Designing an antibody Fv against a bacterial DUF4160 domain-containing protein

The target is a bacterial DUF4160 domain-containing protein: MPTVLYISGWRLFFYSNEGSEPIHIHAQKADMECKFWILSEEVDIKEAFSFNLSTSGRKEIRKIIFKNFDLIVDSWNAYFNK

The starting Fv, numbered sequentially along each chain, is: VH: EVQLVESGGGLVQPGGSLRLSCAASGFDFGDSYIHWVRQAPGKGLEWVASIRVGIGYKSYADSVKGRFTISADTSKNTAYLQMNSLRAEDTAVYYCARDSLLDDDDGNTYEVIDYWGQGTLVTVSS VL: DIQMTQSPSSLSASVGDRVTITCRASQSIYDYLAWYQQKPGKAPKLLIYSASSLASGVPSRFSGSRSGTDFTLTISSLQPEDFATYYCQQDLRRITFGQGTKVEIK

This is the structural model for those sequences.
Amino acid sequence: MPTVLYISGWRLFFYSNEGSEPIHIHAQKADMECKFWILSEEVDIKEAFSFNLSTSGRKEIRKIIFKNFDLIVDSWNAYFNK
Amino acid sequence: EVQLVESGGGLVQPGGSLRLSCAASGFDFGDSYIHWVRQAPGKGLEWVASIRVGIGYKSYADSVKGRFTISADTSKNTAYLQMNSLRAEDTAVYYCARDSLLDDDDGNTYEVIDYWGQGTLVTVSS
Amino acid sequence: DIQMTQSPSSLSASVGDRVTITCRASQSIYDYLAWYQQKPGKAPKLLIYSASSLASGVPSRFSGSRSGTDFTLTISSLQPEDFATYYCQQDLRRITFGQGTKVEIK
């Protein structure tokens, strides 16, 4: 629901009701959807699920998440008061 | 054409304050990622601070955290660096810079600093 | 912070020489590495981004490569206009630069 960033047609966001889950980011562009767990200490991500995510789409969203890693972590902590 | 023009540099005493401006044109400022990078005389480049203008997300180098504040005014297409509690080691040319969205060799979109201003000199000495 | 260790600090070479400059990251930064050229009194200019992608208008004699945390900028045949200082830069987490390599033409 809250949008963290729009970039290159991707919307990166959280659902407001998922604050008890481990830190993650949802992303969508056109009919592609995905969720990635954020491994803060490792500076790494792990795909939780995807839907219609193309090979090129996966490469693109992974680069976007890594470039904006600190923004995502800070946004999660601020939104969920962590 | 993309332009970044820094201003506000000058001579200031230790402990003093100075505000740098970066006037932007030729691109969508409200959707930009703006950085301040400094270079002490005869030394290398040092990142100082960044702001993702559209969402107001700011980050700072440890050397300036608590003393410097980056900000942006979208009505004036201008980014600012407020520098407080200045020290001699803050003496540098201060560049304003902006990310471009470029495609890498694999076709993936990549953000990278591509445009730089001319720089403005800040000298901190008594 | 991610440290970028750049070498050499300076070098002298003749026109036509192959020049190699290296940077080592203190941890994995994937391909989030750029190379900049800076001439005296000028702002830096982007040469290479994403470790190996050539920026627009940059001559093909410039190339970049990666092996793990080691990154290399190569100038295949040095030209007089290549006199400059070169910096690597990571932007995975809070931008950091290498200390620079000054290239002097003999």
């Amino acid at each position: 629901m809250p949008t963290v960033l729009y970039i290159s047609g991707w919307r990166l966001f959280f659902y407001s009701n998922e604050g008890s889950e481990p830190i993650h980011i949802h992303a969508q562009k056109a009919d592609m959807e995905c969720k990635f767990w954020i491994l803060s200490e490792e500076v790494d991500i792990k795909e939780a699920f995807s839907f219609n995510l193309s090979t090129s789409g996966r490469k693109e969203i992974r680069k976007i998440i890594f470039k904006n890693f600190d923004l995502i972590v800070d946004s999660w902590n601020a939104y969920f008061n962590k | 054409e993309v332009q970044l023009v820094e201003s506000g540099g000058g001579l200031v005493q230790p402990g003093g304050s100075l505000r740098l401006s970066c006037a932007a044109s030729g691109f969508d400022f409200g959707d930009s990622y703006i950085h301040w990078v400094r270079q002490a005389p005869g030394k290398g480049l040092e990142w100082v601070a960044s702001i993702r203008v559209g969402i107001g997300y700011k980050s700072y180098a440890d050397s300036v955290k608590g003393r410097f504040t980056i900000s942006a005014d979208t009505s004036k297409n201008t980014a600012y660096l407020q520098m407080n509690s200045l020290r001699a080691e803050d003496t540098a040319v201060y560049y304003c810079a902006r990310d471009s969205l470029l495609d890498d060799d694999d076709g993936n979109t990549y953000e990278v600093i591509d445009y730089w201003g001319q720089g403005t000199l800040v000298t901190v000495s008594s | 912070d991610i440290q970028m260790t750049q070498s050499p600090s300076s070098l002298s070479a003749s026109v036509g020489d192959r020049v190699t400059i290296t940077c080592r990251a203190s941890q994995s930064i994937y391909d989030y590495l750029a190379w900049y050229q800076q001439k005296p009194g000028k702002a830096p200019k982007l040469l290479i981004y994403s470790a190996s992608s050539l920026a627009s208008g940059v001559p093909s004699r410039f190339s970049g490569s990666r092996s793990g945390t080691d990154f290399t900028l190569t100038i295949s045949s040095l030209q007089p206009e290549d006199f400059a200082t070169y910096y690597c830069q990571q932007d995975l987490r809070r931008i950091t630069f290498g200390q620079g390599t000054k290239v002097e033409i003999k």

All structures and effects on binding described here come from computation, not experiment.

The first design combines VH Tyr57→Glu with VL Tyr32→His and is predicted to diminish binding sharply. In the parent sequence, VH Tyr57 in CDR-H2 rests against the target's Leu71 and Asp74 and hydrogen-bonds to Asp74 and the Asp70 backbone. VL Tyr32 in CDR-L1 contacts the target's Lys63 and Phe66. The variant cannot be placed reliably, but a glutamate beside two aspartates plausibly causes repulsion.

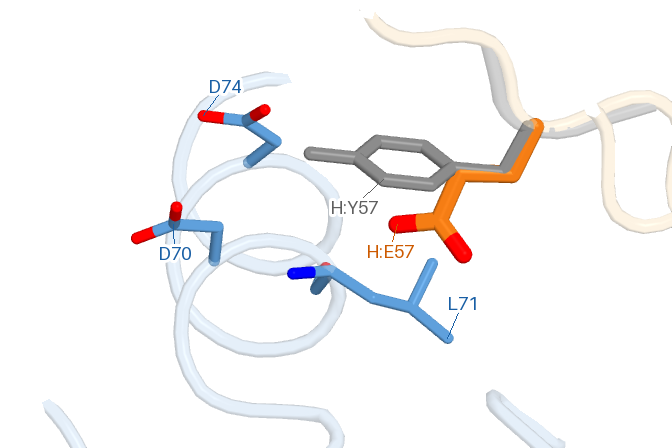
VH Tyr57→Glu is overlaid on the parent pose by target Asp70, Leu71 and Asp74, with the old side chain gray, the new one orange and target residues blue. Only one of the repeated predictions is pictured each time, with dashes for its possible hydrogen bonds; a bond that most other predictions lack is treated as absent in the text.

With VH Glu111→Phe, VL Ser50→Thr and VL Leu92→Trp, the design comes out far behind in the prediction. Originally, VH Glu111 in CDR-H3 lies against target Ile7 and Lys67, VL Ser50 hydrogen-bonds to Lys63, and VL Leu92 touches Val43 and Phe66. Losing an acid near lysine could be costly, but without a dependable pose the cause stays open.

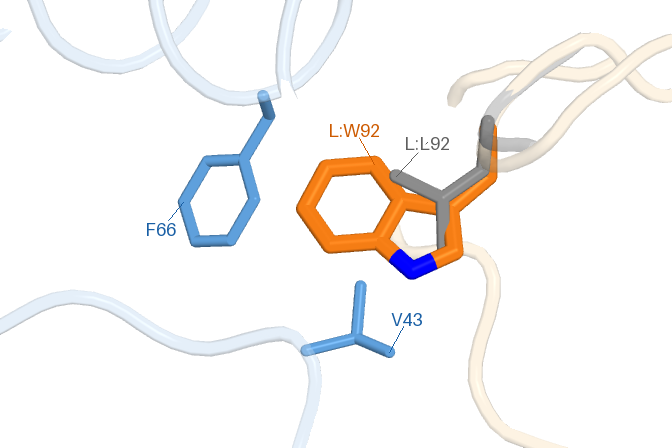
VL Leu92→Trp is overlaid on the parent pose near target Val43 and Phe66.

Pairing VH Tyr57→Lys with VH Asp104→Asn is predicted to destabilize the complex severely. Lysine might seem to suit the target's Asp70 and Asp74, but it lacks the ring that covers Leu71. Asparagine also removes the charge behind VH Asp104's salt bridge to target Lys63. No trustworthy pose emerges to separate these effects.

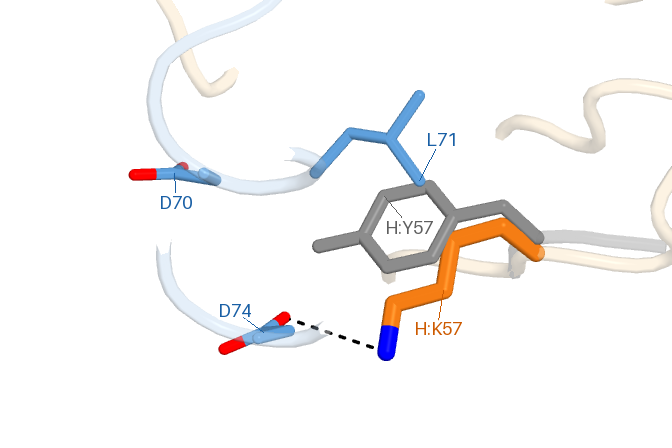
VH Tyr57→Lys is shown with target Asp70, Leu71 and Asp74.

VL Tyr32→Glu with VL Asp91→Glu is predicted to be harmless, with no clear benefit. VL Glu32 gives up the tyrosine's contacts with target Lys63 and Phe66 and forms a salt bridge to Lys67. VL Glu91 still touches that lysine but loses the aspartate's bridge. The charge pairing effectively changes hands, which may explain the even result.

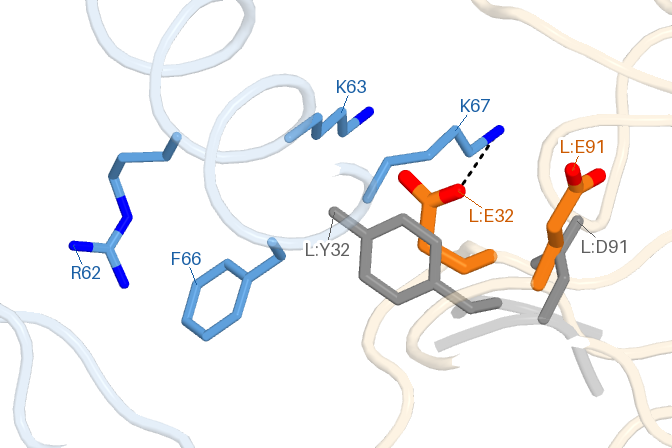
VL Tyr32→Glu and Asp91→Glu appear with target Arg62, Lys63, Phe66 and Lys67.

The next design carries VH Tyr57→Ala, VH Thr109→Ile, VL Tyr30→Trp and VL Tyr32→Phe, and it underperforms badly in silico. Alanine strips away the VH Tyr57 ring. Isoleucine and phenylalanine lack the hydroxyls of residues that hydrogen-bonded to target Glu60 and the Lys63 backbone, respectively, while tryptophan adds bulk beside Phe66. The binding mode is too uncertain to assign blame.

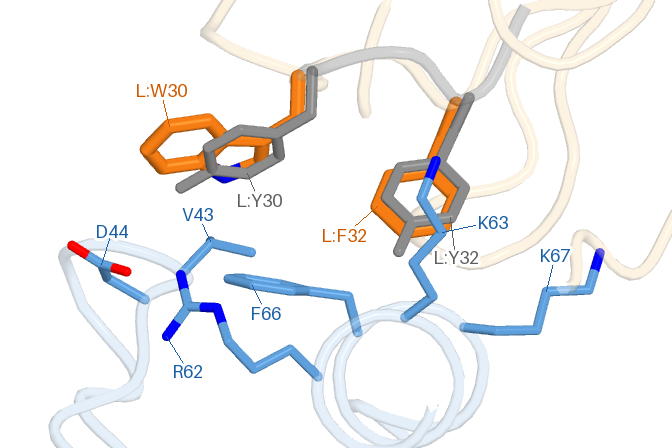
VL Tyr32→Phe and Tyr30→Trp are shown with target residues including Val43, Lys63 and Phe66.

Together, VH Asp99→Tyr, VL Tyr30→Thr and VL Arg93→Tyr are predicted to be harmful. VH Tyr99 only leans on target Lys67, where aspartate made a salt bridge, and VL Thr30 loses touch with Phe66. In CDR-L3, VL Tyr93 trades arginine's salt bridge with target Asp70 for a hydrogen bond, keeps Val43 and adds Phe69. That looks a reasonable exchange, so the lost pairing with Lys67 is a likelier culprit.

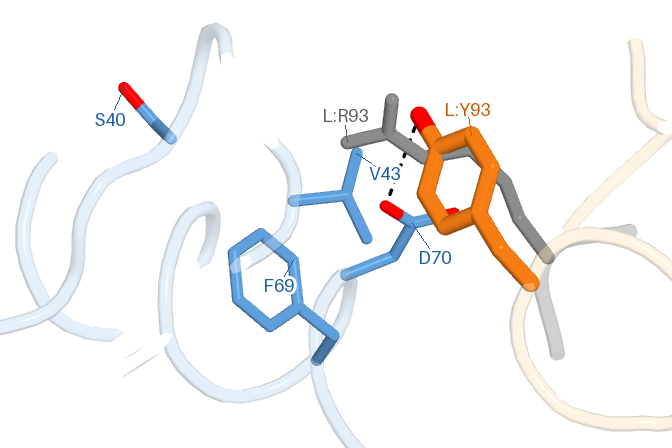
VL Arg93→Tyr sits among target Ser40, Val43, Phe69 and Asp70.

Combining VH Tyr57→Ser and VL Asp91→Val puts the design far behind in the prediction, with no credible pose. Serine keeps a hydroxyl but is probably too short to bridge target Asp70 and Asp74 as tyrosine does. Valine cannot reproduce VL Asp91's salt bridge with target Lys67.

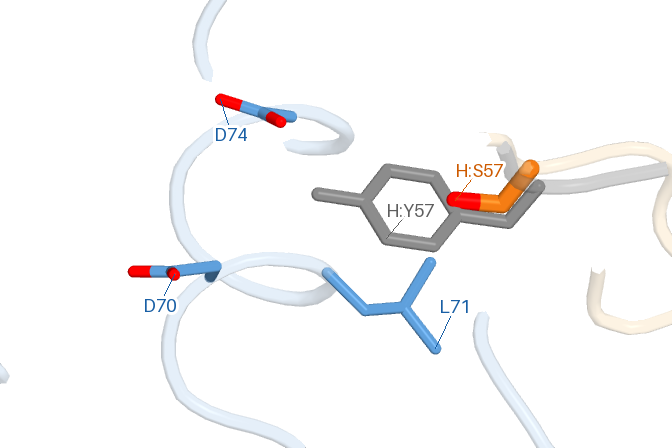
VH Tyr57→Ser is overlaid on the parent pose beside target Asp70, Leu71 and Asp74.

VH Arg52→Ile, VH Tyr57→Arg and VL Ser50→Trp are predicted to diminish binding greatly. In the parent sequence, VH Arg52 lies against target Leu5 and hydrogen-bonds to Asn68, which isoleucine's side chain cannot do. Tryptophan may crowd target Lys63, the partner of VL Ser50. The model settles on no clear arrangement, and a positive charge at VH 57 again fails to rescue a design lacking the tyrosine.

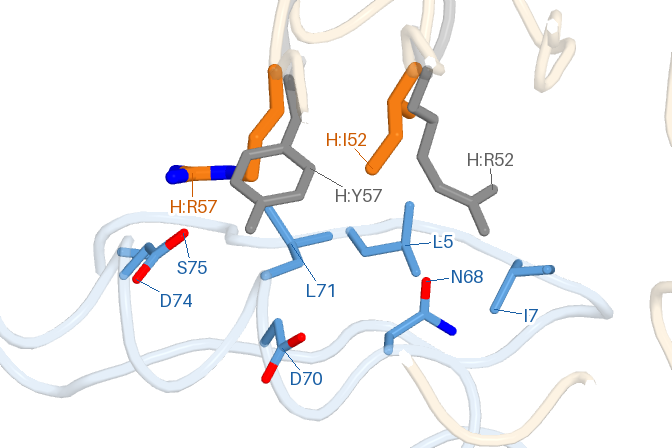
VH Tyr57→Arg and Arg52→Ile are overlaid on the parent pose near target residues including Leu5, Asn68, Leu71 and Asp74.

A design with VH Tyr57→Ile, VL Tyr32→Ile and VL Arg94→Lys falls far short in silico and has no reliable placement. The isoleucines stay hydrophobic but cannot make the tyrosines' side-chain hydrogen bonds, while VL Arg94 only grazed target Asp70. Every replacement of VH Tyr57 so far accompanies a large predicted loss. That suggests both ring and hydroxyl matter, although the position is never changed alone.

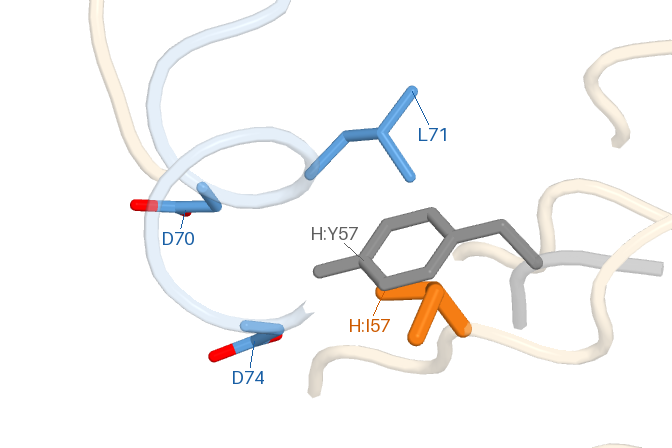
VH Tyr57→Ile appears with target Asp70, Leu71 and Asp74.

VL Tyr30→Asp with VL Ala55→Gln is predicted to boost binding, and this becomes the parent sequence. Neither new residue holds a steady target contact, and the tyrosine's contact with Phe66 disappears. However, neighboring VL Asp31 gains a salt bridge to target Lys59. VH Asn108 and Thr109 add hydrogen bonds to target Ser56 and Glu60, while VL Ser50 loses its bond to Lys63. A more acidic CDR-L1 may suit this lysine-rich helix, though direct contacts do not explain the gain.

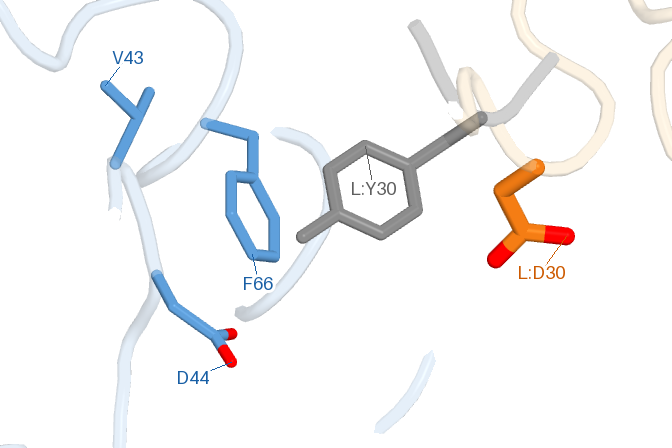
VL Tyr30→Asp is shown with target Val43, Asp44 and Phe66.

VH Leu101→Phe plus VH Glu111→Asp leaves predicted binding about level, so neither is kept. Phenylalanine touches target Ile7 as leucine did. VH Asp111 retains the backbone hydrogen bond to target Lys67 and adds a salt bridge there, but no longer reaches Ile7. VL Asp91 also gains a bridge to Lys63, while VH Thr109 stops resting on Ser8. Better charge pairing seems to be offset by lost packing.

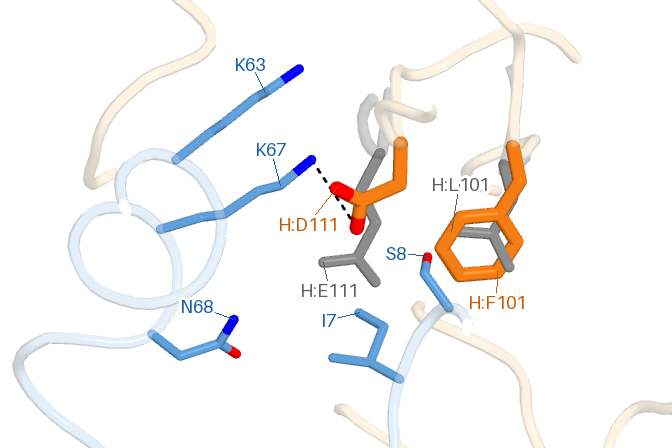
VH Glu111→Asp and Leu101→Phe appear with target Ile7, Ser8, Lys63, Lys67 and Asn68.

Introducing VH Ile55→Tyr and VH Leu101→Val is predicted to be very harmful. VH Tyr55 leaves target Leu71, the isoleucine's partner, for Leu5 and a hydrogen bond to the Tyr6 backbone. The shorter VH Val101 only brushes Ile7 and Ser8, and VH Tyr57 loses its bond to the Asp70 backbone. New hydrogen bonds apparently cannot make up for loosening these nonpolar contacts.

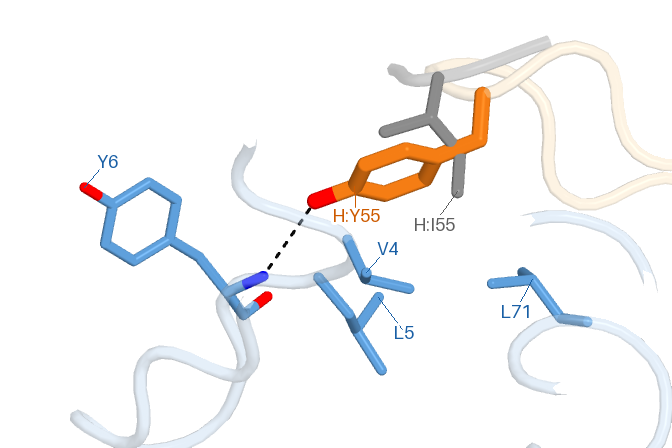
VH Ile55→Tyr is shown with target Val4, Leu5, Tyr6 and Leu71.

VH Tyr33→Phe, VH Thr109→Ser and VH Tyr110→Val come out ahead in the prediction, and all are carried forward. VH Ser109 hydrogen-bonds to target Ser8 and keeps only its backbone bond to Glu60. VH Phe33, in CDR-H1, and VH Val110 make lighter contact with Lys67 and Lys63, respectively, than the tyrosines did. The benefit may be indirect: VH Leu101 now reaches target Ser8, VL Arg93 meets Phe69, and VL Arg94 forms a salt bridge with Asp70.

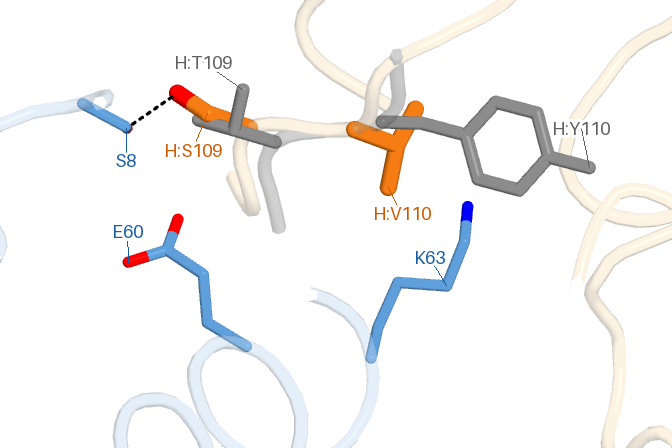
VH Thr109→Ser and Tyr110→Val appear with target Ser8, Glu60 and Lys63.

The reversions VH Ser109→Thr and VH Val110→Tyr, together with VL Leu92→Trp and VL Arg93→Tyr, are predicted to stabilize the complex, giving a new parent sequence. The restored VH residues again rest against target Ser8 and Lys63. VL Trp92 spans Lys63 and Phe66, extending leucine's coverage while preserving a backbone hydrogen bond with Lys67. VL Tyr93 lies across Val43, Phe69 and Asp70, replacing the salt bridge to Asp70 with a hydrogen bond, and VL Asp30 now pairs with Lys59. Broader aromatic contact is a plausible explanation. Both CDR-L3 substitutions appeared in earlier losing designs, which shows how little a combined result says about each part.

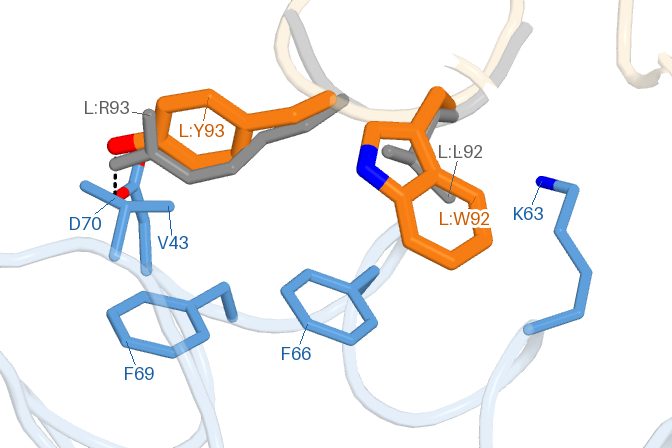
VL Arg93→Tyr and Leu92→Trp are shown with target Val43, Lys63, Phe66, Phe69 and Asp70.

VH Gly107→Glu with VL Tyr93→Asp underperforms heavily in silico, leaving no convincing pose. Aspartate removes the ring covering target Val43 and Phe69 and would put negative charge beside Asp70. VH Gly107 had no steady target contact, but replacing a glycine could also reshape CDR-H3.

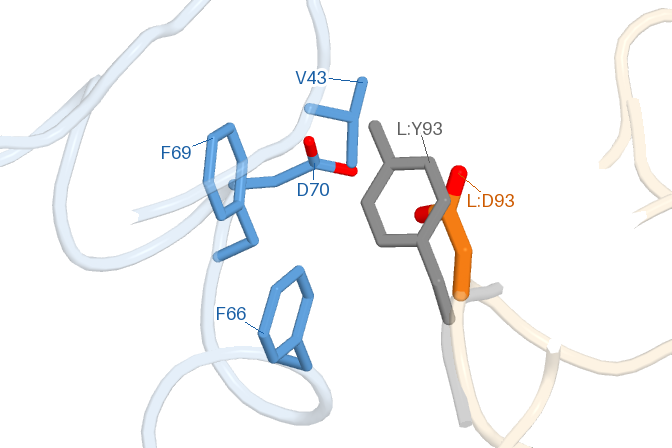
VL Tyr93→Asp is overlaid on the parent pose near target Val43, Phe66, Phe69 and Asp70.

The best design overall carries VH Tyr33→Phe and VL Tyr30→Asp, Ala55→Gln, Leu92→Trp and Arg93→Tyr. It is predicted to bind far better than the start, with a confidently modelled interface.

Its sequence is: VH: EVQLVESGGGLVQPGGSLRLSCAASGFDFGDSFIHWVRQAPGKGLEWVASIRVGIGYKSYADSVKGRFTISADTSKNTAYLQMNSLRAEDTAVYYCARDSLLDDDDGNTYEVIDYWGQGTLVTVSS VL: DIQMTQSPSSLSASVGDRVTITCRASQSIDDYLAWYQQKPGKAPKLLIYSASSLQSGVPSRFSGSRSGTDFTLTISSLQPEDFATYYCQQDWYRITFGQGTKVEIK

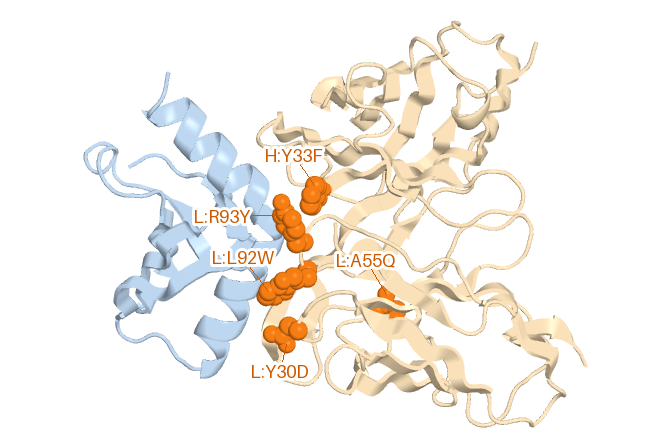
The final complex shows the target in pale blue, the binder in pale orange, and side chains that differ from the start as orange spheres.

The predictions favor a binder that meets the target's lysines with acids: VL Asp30 and Asp31 at Lys59, and VH Asp99 and VL Asp91 at Lys67. They also favor covering its nonpolar patches, with VL Trp92 on Phe66, VL Tyr93 on Val43 and Phe69, VH Ile55 on Leu71, and leucine or phenylalanine at VH 101 on Ile7. Near the target's Asp70 and Asp74, the preferred arrangement keeps VH Tyr57 for its ring and hydrogen bonds, with VL Arg94 supplying positive charge. VH Arg52 and an acid at VH 111 are also worth retaining.

The predictions argue against replacing VH Tyr57, placing acids beside target Asp70, shrinking VH Leu101, or leaving target Lys67 with fewer acidic partners. Since every design changes several residues at once, these preferences are inferences from combinations.